The starting design is an antibody Fv directed at an HPt domain-containing protein from Ruegeria profundi, and it sits across the side of the target's helices. All the structures here are predictions, and every statement about binding is inferred from them rather than measured.

Target: MADLPLDADIFDTLQDTMGEGFVEDLVNTFLEEAPGLIKEMKAAMVVGDADKFRRGAHSLKSNANVFGATDLAKQARQLELGGLNSDNGPQIEALEDRYAEASAALIEWRDG

Starting design: VH: DVKLQESGGGSVKLGGSLKLSCVVSGFRFRYYDMSWVRQTPEKRLELVAVIKAGRSKTYYPDNVKGRFTISRDNAENTLYLQMSSLKSEDTALYYCARLNPVSYSLDYWGQGTSVTVSS VL: DIQLTQSPASLAVSLGQRATISCRASQSFSPADYGGMHWYQHKPGQPPKLLIKYNLLLSSGVPARFSGSGSGTDFTLNIHPVEEEDTATYYCQHSRGSTITFGGGTKLEIK

Folding the sequences together gives this model.
Amino acid sequence: MADLPLDADIFDTLQDTMGEGFVEDLVNTFLEEAPGLIKEMKAAMVVGDADKFRRGAHSLKSNANVFGATDLAKQARQLELGGLNSDNGPQIEALEDRYAEASAALIEWRDG
Amino acid sequence: DVKLQESGGGSVKLGGSLKLSCVVSGFRFRYYDMSWVRQTPEKRLELVAVIKAGRSKTYYPDNVKGRFTISRDNAENTLYLQMSSLKSEDTALYYCARLNPVSYSLDYWGQGTSVTVSS
Amino acid sequence: DIQLTQSPASLAVSLGQRATISCRASQSFSPADYGGMHWYQHKPGQPPKLLIKYNLLLSSGVPARFSGSGSGTDFTLNIHPVEEEDTATYYCQHSRGSTITFGGGTKLEIK
Repeated sequence: MADLPLDADIFDTLQDTMGEGFVEDLVNTFLEEAPGLIKEMKAAMVVGDADKFRRGAHSLKSNANVFGATDLAKQARQLELGGLNSDNGPQIEALEDRYAEASAALIEWRDG
Repeated sequence: DVKLQESGGGSVKLGGSLKLSCVVSGFRFRYYDMSWVRQTPEKRLELVAVIKAGRSKTYYPDNVKGRFTISRDNAENTLYLQMSSLKSEDTALYYCARLNPVSYSLDYWGQGTSVTVSS
Repeated sequence: DIQLTQSPASLAVSLGQRATISCRASQSFSPADYGGMHWYQHKPGQPPKLLIKYNLLLSSGVPARFSGSGSGTDFTLNIHPVEEEDTATYYCQHSRGSTITFGGGTKLEIK
């Protein structure tokens, strides 16, 4: 069965609470900023900046939770809690996959 | 677990048409941008087409624009390339590949399907 | 459009030595680009395999003897120590928007 990248109850509640136009603005901001957060986390890995790495993961986790992108939020949380470590390469690859799925679903909602 | 399998290659005459398919599994296909890339007999890699997830916007380099059409069937997990008005320079090994949403690198590739255009 | 020029076109390296493959971009990457330079290994009879993202991050399963260096318009793939299994053609790649550009390739042979 295909898993949905957005929790429908969370996303529908967001729309009901804030209005469709406001949610569209939030989606546009997320799509604009999230790739940069991921790139900054990668840069932090190179220079060993553990604080910047965790802050990027935290921001992505918080933003993903707003939309109900639960799998993306879980992956970001793992990176936030674990910090810099030898598993970061595979963890970032998984994060990017969860971002692809969440972002495509948000675009589909916005443009549909 | 990610698998991409191309098919539909073969020999075709100048000016002819051919449709390639790529069946995928191991990922949520509808949410990923996809591409066709070809390797020429000179061993150069060239982008052929991109199709975006969601609304399926497409992108073509000038040398195939108007002759090739990339499309997708999300229900069948299948990517397509319709080629028309084929030229000798279209002879190549054609790959489908998945695009990474952050880097726009090609993180998974199929085995390729061979297209030969002859006079 | 950004052009990528790889050099050399081919090289032969003794087992255990260092192989150095260069990729030069016709202009530096702007903030509007997706980012860095990526590297692929293409062995005969196999599909291309993504080795390095952003000239820095190894893909899963890629051995540590592969590394990237360089910045600006000049990027280098290094292989040290070279193993028999590294016989392949190597390509650099960059994306700007939906435009994907590859270098011309470098064939590596192990002596």

Residues are numbered sequentially along each chain, not by an antibody numbering scheme. The heavy chain covers an acidic helix, where heavy-chain R98, R28 and R30 form salt bridges with the target's D97, E101 and E108, respectively. Heavy-chain Y31 and Y32 lie against the alanines between those charges, while heavy-chain V102 reaches between two helices to the target's I38 and Y99. The light chain meets the second of these helices at the target's K39, K42 and V46.

Each variant is built on the best design so far, the incumbent, and compared with it.

The first variant combines heavy-chain R98Y with light-chain L56F and is expected to be a much weaker binder. In the starting design, the CDR-H3 arginine pairs with the target's D97 and the CDR-L2 leucine rests on its V46. Tyrosine cannot supply that positive charge, and phenylalanine needs more room than leucine. The variant has no reliable predicted pose, so these are only possible causes. The starting design stays.

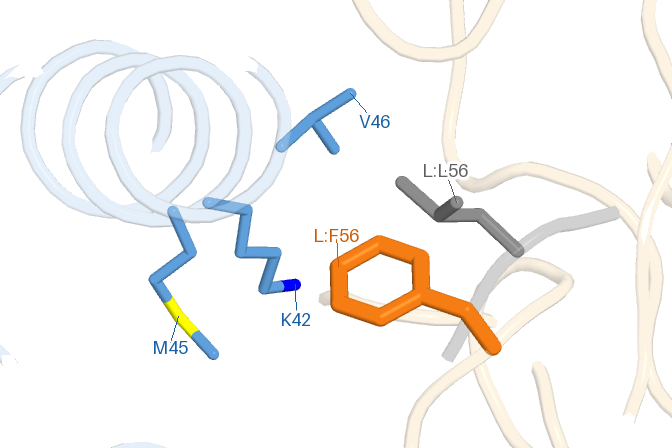
Light-chain L56F beside the target's K42, M45 and V46, with the old side chain in gray, the new one in orange and target residues in blue. In every panel, a dashed line is a polar contact in that particular model; a bond that most other predictions lack is treated as absent in the text.

Heavy-chain Y32F and V102I come next, and together they are expected to help greatly. In CDR-H1, the tyrosine touches only the target's A100, whereas phenylalanine also lies against D97 and E101. In CDR-H3, isoleucine keeps valine's contacts with the target's I38, K39, E96 and Y99 and extends to P35. Dropping a hydroxyl and adding a carbon plausibly give a closer nonpolar fit, though their contributions cannot be separated. Heavy-chain R55 loses its hydrogen bond to the backbone of the target's D111, but the variant becomes the incumbent with both substitutions.

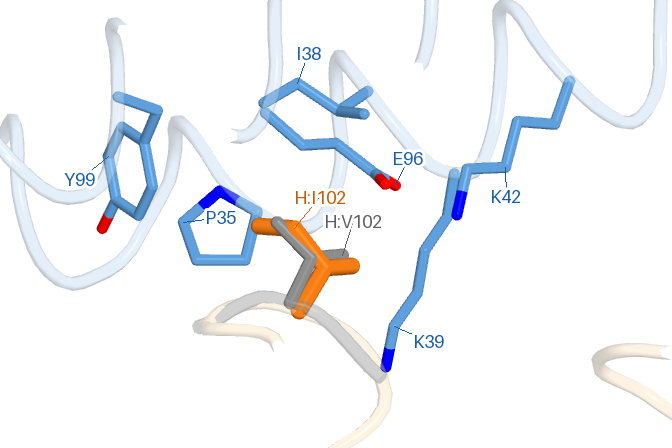
Heavy-chain V102I among the target's P35, I38, K39, K42, E96 and Y99.

Light-chain G36E with L57I leaves expected binding about where it was. Glutamate gives a previously idle CDR-L1 position a salt bridge to the target's K39. However, light-chain Y34 loses its backbone hydrogen bond to that lysine, and the isoleucine in CDR-L2 keeps leucine's contact with the target's K42 but misses V46. The gain and losses may cancel. Neither substitution is kept.

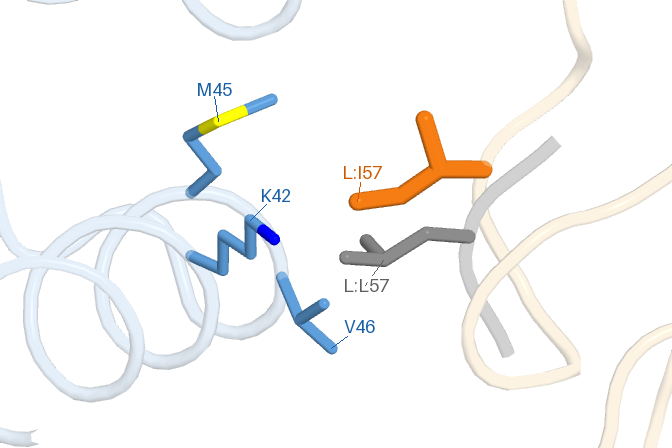
Light-chain L57I next to the target's K42, M45 and V46.

Pairing light-chain D33Y with L57T is expected to hurt. The aspartate only grazes the target's K39, and the tyrosine finds no lasting partner. Threonine, shorter and more polar than leucine, gives up the target's K42 and just brushes V46. The backbone hydrogen bond from light-chain Y34 disappears again. With nothing gained in return, the thinner light-chain contact is a likely explanation, and the incumbent stands.

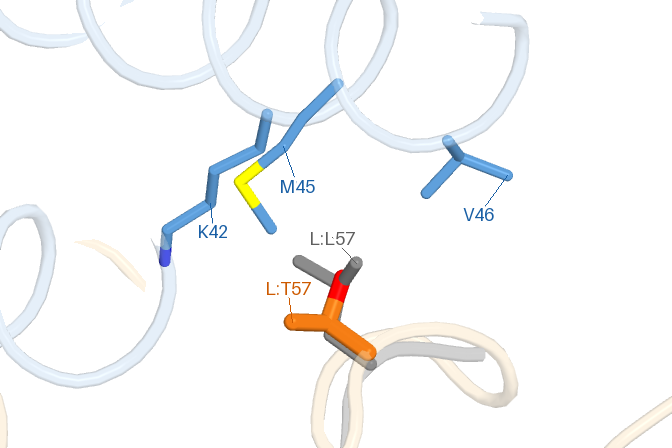
Light-chain L57T with the target's K42, M45 and V46.

For light-chain L56M and L57E, the expectation is little change. L56 has only a marginal contact with the target's V46 in the incumbent, and methionine makes no steady one. Glutamate at position 57 also leaves V46, but lies along the target's K42 and forms a salt bridge with it. A lysine offers both a hydrocarbon stem and a charged tip, which may explain why either leucine or glutamate is tolerated beside it. The incumbent is retained.

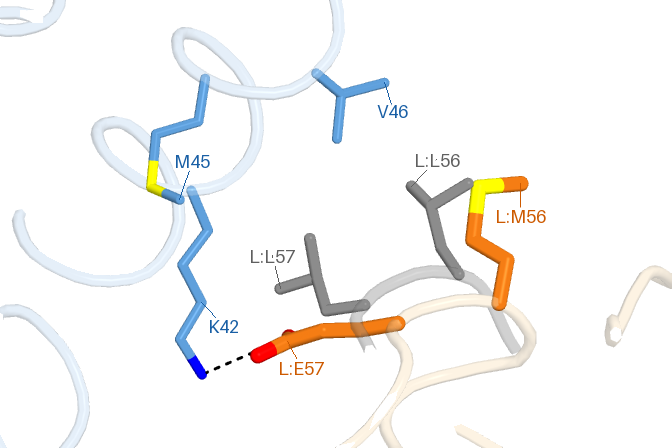
Light-chain L57E and L56M near the target's K42, M45 and V46.

Heavy-chain R28L together with light-chain Y54F is expected to neither help nor hurt. Leucine gives up the arginine's salt bridges to the target's D71 and E101, although it still rests against E101. Phenylalanine meets the target's K39 and K42 just as tyrosine does. Those salt bridges and the tyrosine hydroxyl therefore look dispensable here, unless one change masks the other. This pair is also set aside.

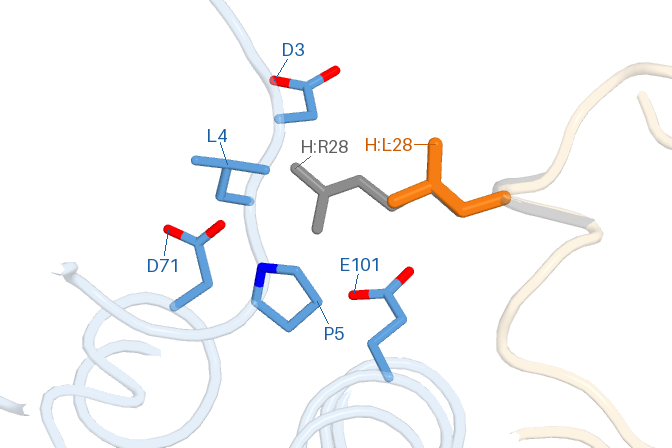
Heavy-chain R28L and the target's D3, L4, P5, D71 and E101.

A variant carrying heavy-chain Y31L and N100D plus light-chain D33G is expected to be a far weaker binder. In the incumbent, the Y31 ring spreads over the target's P5, E101, A104 and A105, a patch leucine would struggle to cover. Heavy-chain N100 hydrogen-bonds to the target's E96, so aspartate would put one negative charge against another. The light-chain glycine removes only a faint contact with the target's K39, but may loosen its loop. No dependable pose emerges to distinguish these possibilities, and the incumbent stays.

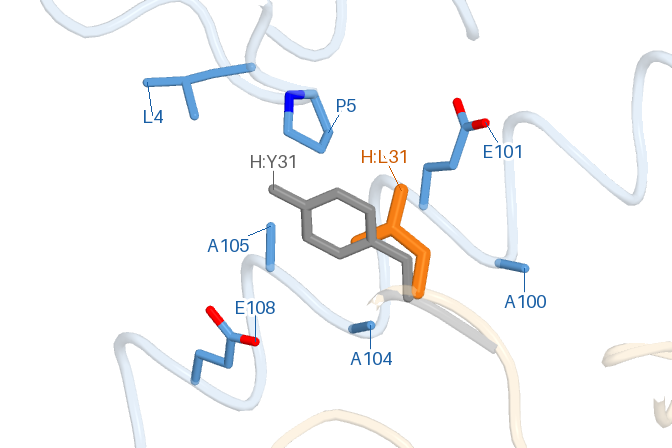
Heavy-chain Y31L, with the variant laid onto the earlier design's pose, beside the target's L4, P5, A100, E101, A104, A105 and E108.

Light-chain D33Y, Y34L and L56V are expected to help as a set. This time Y33 settles against the target's K39. Position 34 trades its backbone hydrogen bond to K39 for leucine packing on the target's K42, and V56 sits properly against V46. Light-chain K53 is no longer close to the like-charged K42 of the target, although light-chain Y54 loses touch with K39 and L57 with V46. Better nonpolar packing and less repulsion could account for the gain. D33Y also appeared in a weaker variant, so its value may depend on its neighbors. All three substitutions enter the new incumbent.

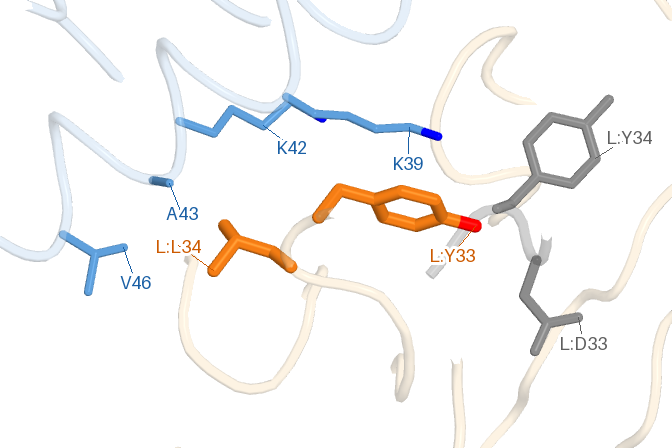
Light-chain Y34L and D33Y, with the old binder laid onto the new pose, beside the target's K39, K42, A43 and V46.

Heavy-chain P101N with light-chain L34W is expected to hurt badly. The CDR-H3 proline touches the target's E96, Y99 and A100, but the polar asparagine retains only A100, and neighboring heavy-chain I102 loses the target's P35. The bulky tryptophan lies on the target's K39 instead of K42. Heavy-chain R28 also comes close to a like charge, the target's own R98. A salt bridge from light-chain K53 to the target's E96 apparently cannot compensate for the poorer fit, and both substitutions are dropped.

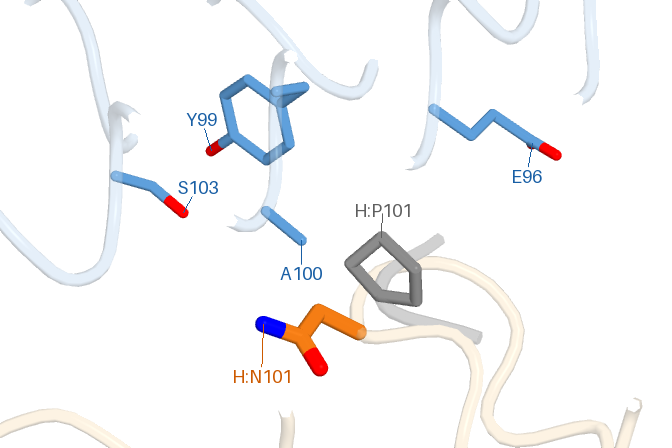
Heavy-chain P101N facing the target's E96, Y99, A100 and S103.

With heavy-chain P101V and light-chain G36E, the design is expected to be a stronger binder. Valine loses proline's contact with the target's E96 but keeps a nonpolar surface against Y99 and A100. The glutamate again forms a salt bridge with the target's K39. Heavy-chain R28 approaches the target's R98 here too, so that proximity is evidently tolerable. Since G36E brought no net gain in its earlier pairing, the benefit could come from valine, from the remodeled CDR-L1 around the glutamate, or from both. This variant takes over as the incumbent.

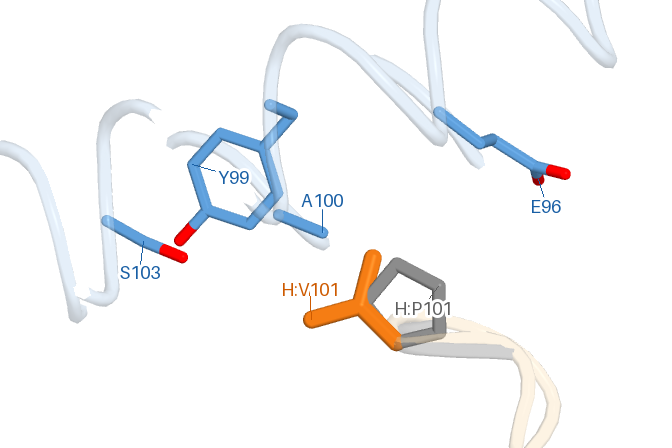
Heavy-chain P101V facing the target's E96, Y99, A100 and S103.

Combining heavy-chain F32I and light-chain S60D gives what is expected to be a much weaker binder. The flat phenylalanine ring spans the target's D97, A100 and E101, while isoleucine scarcely reaches A100. The CDR-L2 serine hydrogen-bonds to the target's E93 through both backbone and side chain. Aspartate loses those bonds, only skims the target's P90 and E93, and brings a negative charge toward an acidic residue. The salt bridge from light-chain E36 to the target's K39 goes too. Either substitution could be costly, and neither is adopted.

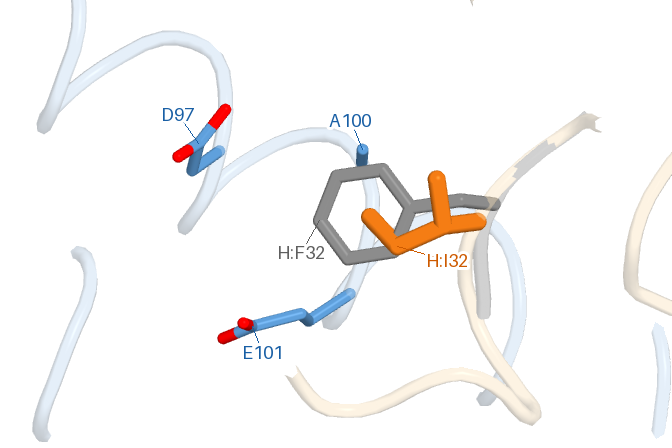
Heavy-chain F32I alongside the target's D97, A100 and E101.

Heavy-chain R28G and F32H are expected to hurt. Glycine abandons the arginine's salt bridges to the target's D71 and E101, along with its packing and its hydrogen bond to the D3 backbone. Histidine keeps a ring against the target's D97 and E101 but loses A100, and heavy-chain Y31 slips off the target's A105. Because leucine was tolerated at position 28, lost packing seems a better explanation than lost charge. The incumbent holds.

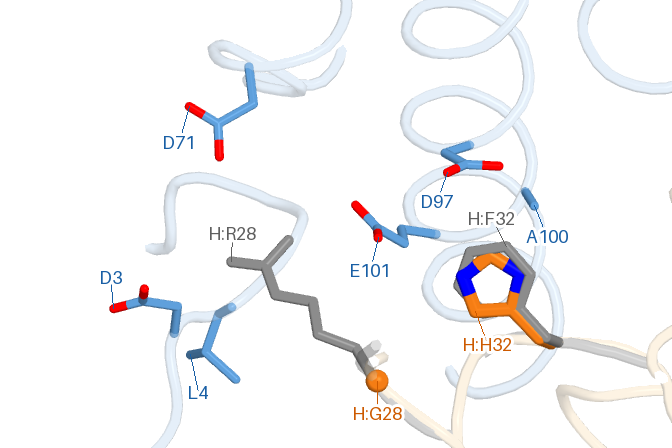
Heavy-chain R28G and F32H with the target's D3, L4, D71, D97, A100 and E101.

A large drop in binding is expected from heavy-chain R30L with R98V. These arginines pair with the target's E108 and D97, respectively, and nonpolar replacements cannot balance either charge. The prediction fails to settle on a convincing pose, so the individual effects are unknown. Both arginines stay.

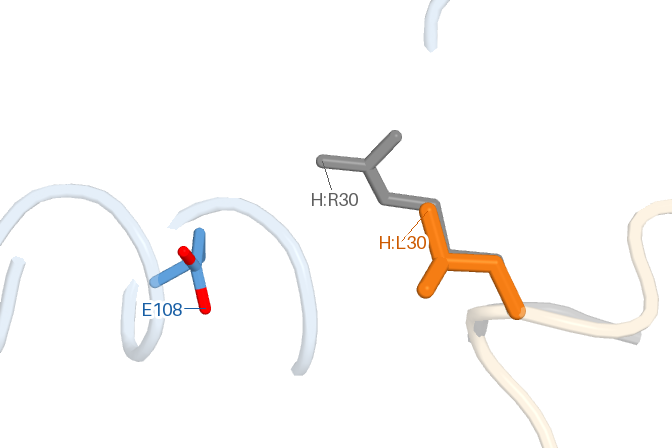
Heavy-chain R30L and the target's E108.

Heavy-chain R98S alongside light-chain L34Y is expected to weaken binding greatly. Serine makes no steady contact where arginine paired with the target's D97, and heavy-chain R28 loses its salt bridge to the target's D71. The restored tyrosine touches the target's A43, where leucine covers both A43 and K42. A new hydrogen bond from light-chain Y54 to K42 does not rescue the variant. Every replacement of heavy-chain R98 has accompanied a large predicted loss, which points to its salt bridge, although it was never changed alone. The incumbent remains.

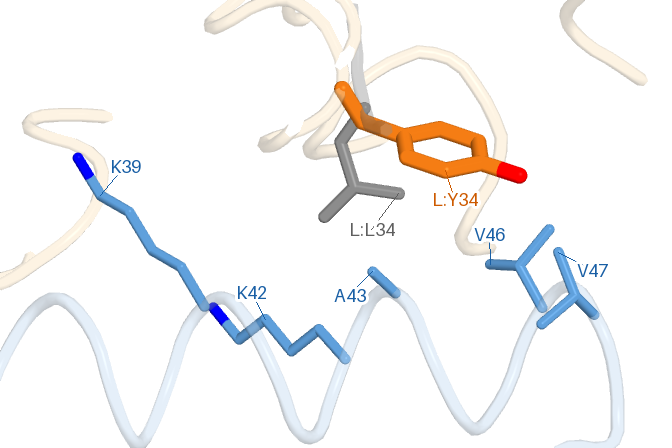
Light-chain L34Y near the target's K39, K42, A43, V46 and V47.

The best design overall carries heavy-chain Y32F, P101V and V102I with light-chain D33Y, Y34L, G36E and L56V. It is expected to be a much stronger binder than the starting design, and its interface is predicted with confidence.

Final design: VH: DVKLQESGGGSVKLGGSLKLSCVVSGFRFRYFDMSWVRQTPEKRLELVAVIKAGRSKTYYPDNVKGRFTISRDNAENTLYLQMSSLKSEDTALYYCARLNVISYSLDYWGQGTSVTVSS VL: DIQLTQSPASLAVSLGQRATISCRASQSFSPAYLGEMHWYQHKPGQPPKLLIKYNVLLSSGVPARFSGSGSGTDFTLNIHPVEEEDTATYYCQHSRGSTITFGGGTKLEIK

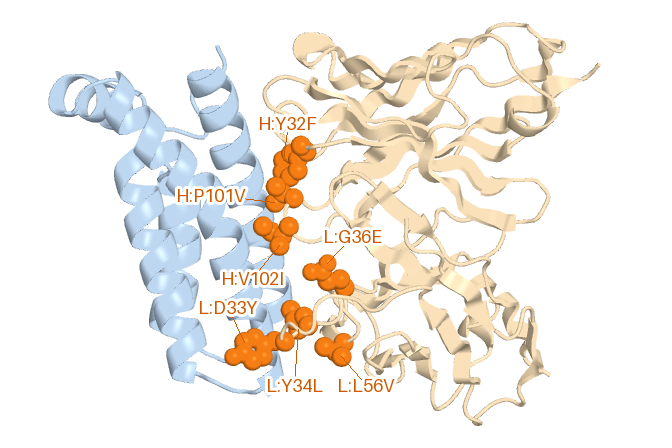
The whole final complex, with the target in pale blue, the binder in pale orange and side chains that differ from the start as orange spheres.

Since the substitutions came in groups, the preferences at single positions are inferences. On the target's acidic helix, the predictions favor arginine at heavy-chain 98 opposite D97 and, less certainly, at heavy-chain 30 opposite E108. They favor neutral hydrogen-bond donors, heavy-chain N100 and light-chain S60, opposite the target's E96 and E93. The core suits aromatic rings at heavy-chain 31 and 32 over the target's alanines, with valine at 101 and isoleucine at 102 around its Y99 and I38. Heavy-chain 28 accepts arginine or leucine.

Along the target's K39 to V46 stretch, the favored light-chain combination is tyrosine at 33, leucine at 34, valine at 56 and glutamate at 36 to meet K39, with some latitude at 57. The predictions argue against removing the heavy-chain R98 charge, placing aspartate beside the target's glutamates, trading the CDR-H1 rings for smaller side chains, or putting polar asparagine at heavy-chain 101. Large aromatics at light-chain 34 and 56 also look best avoided.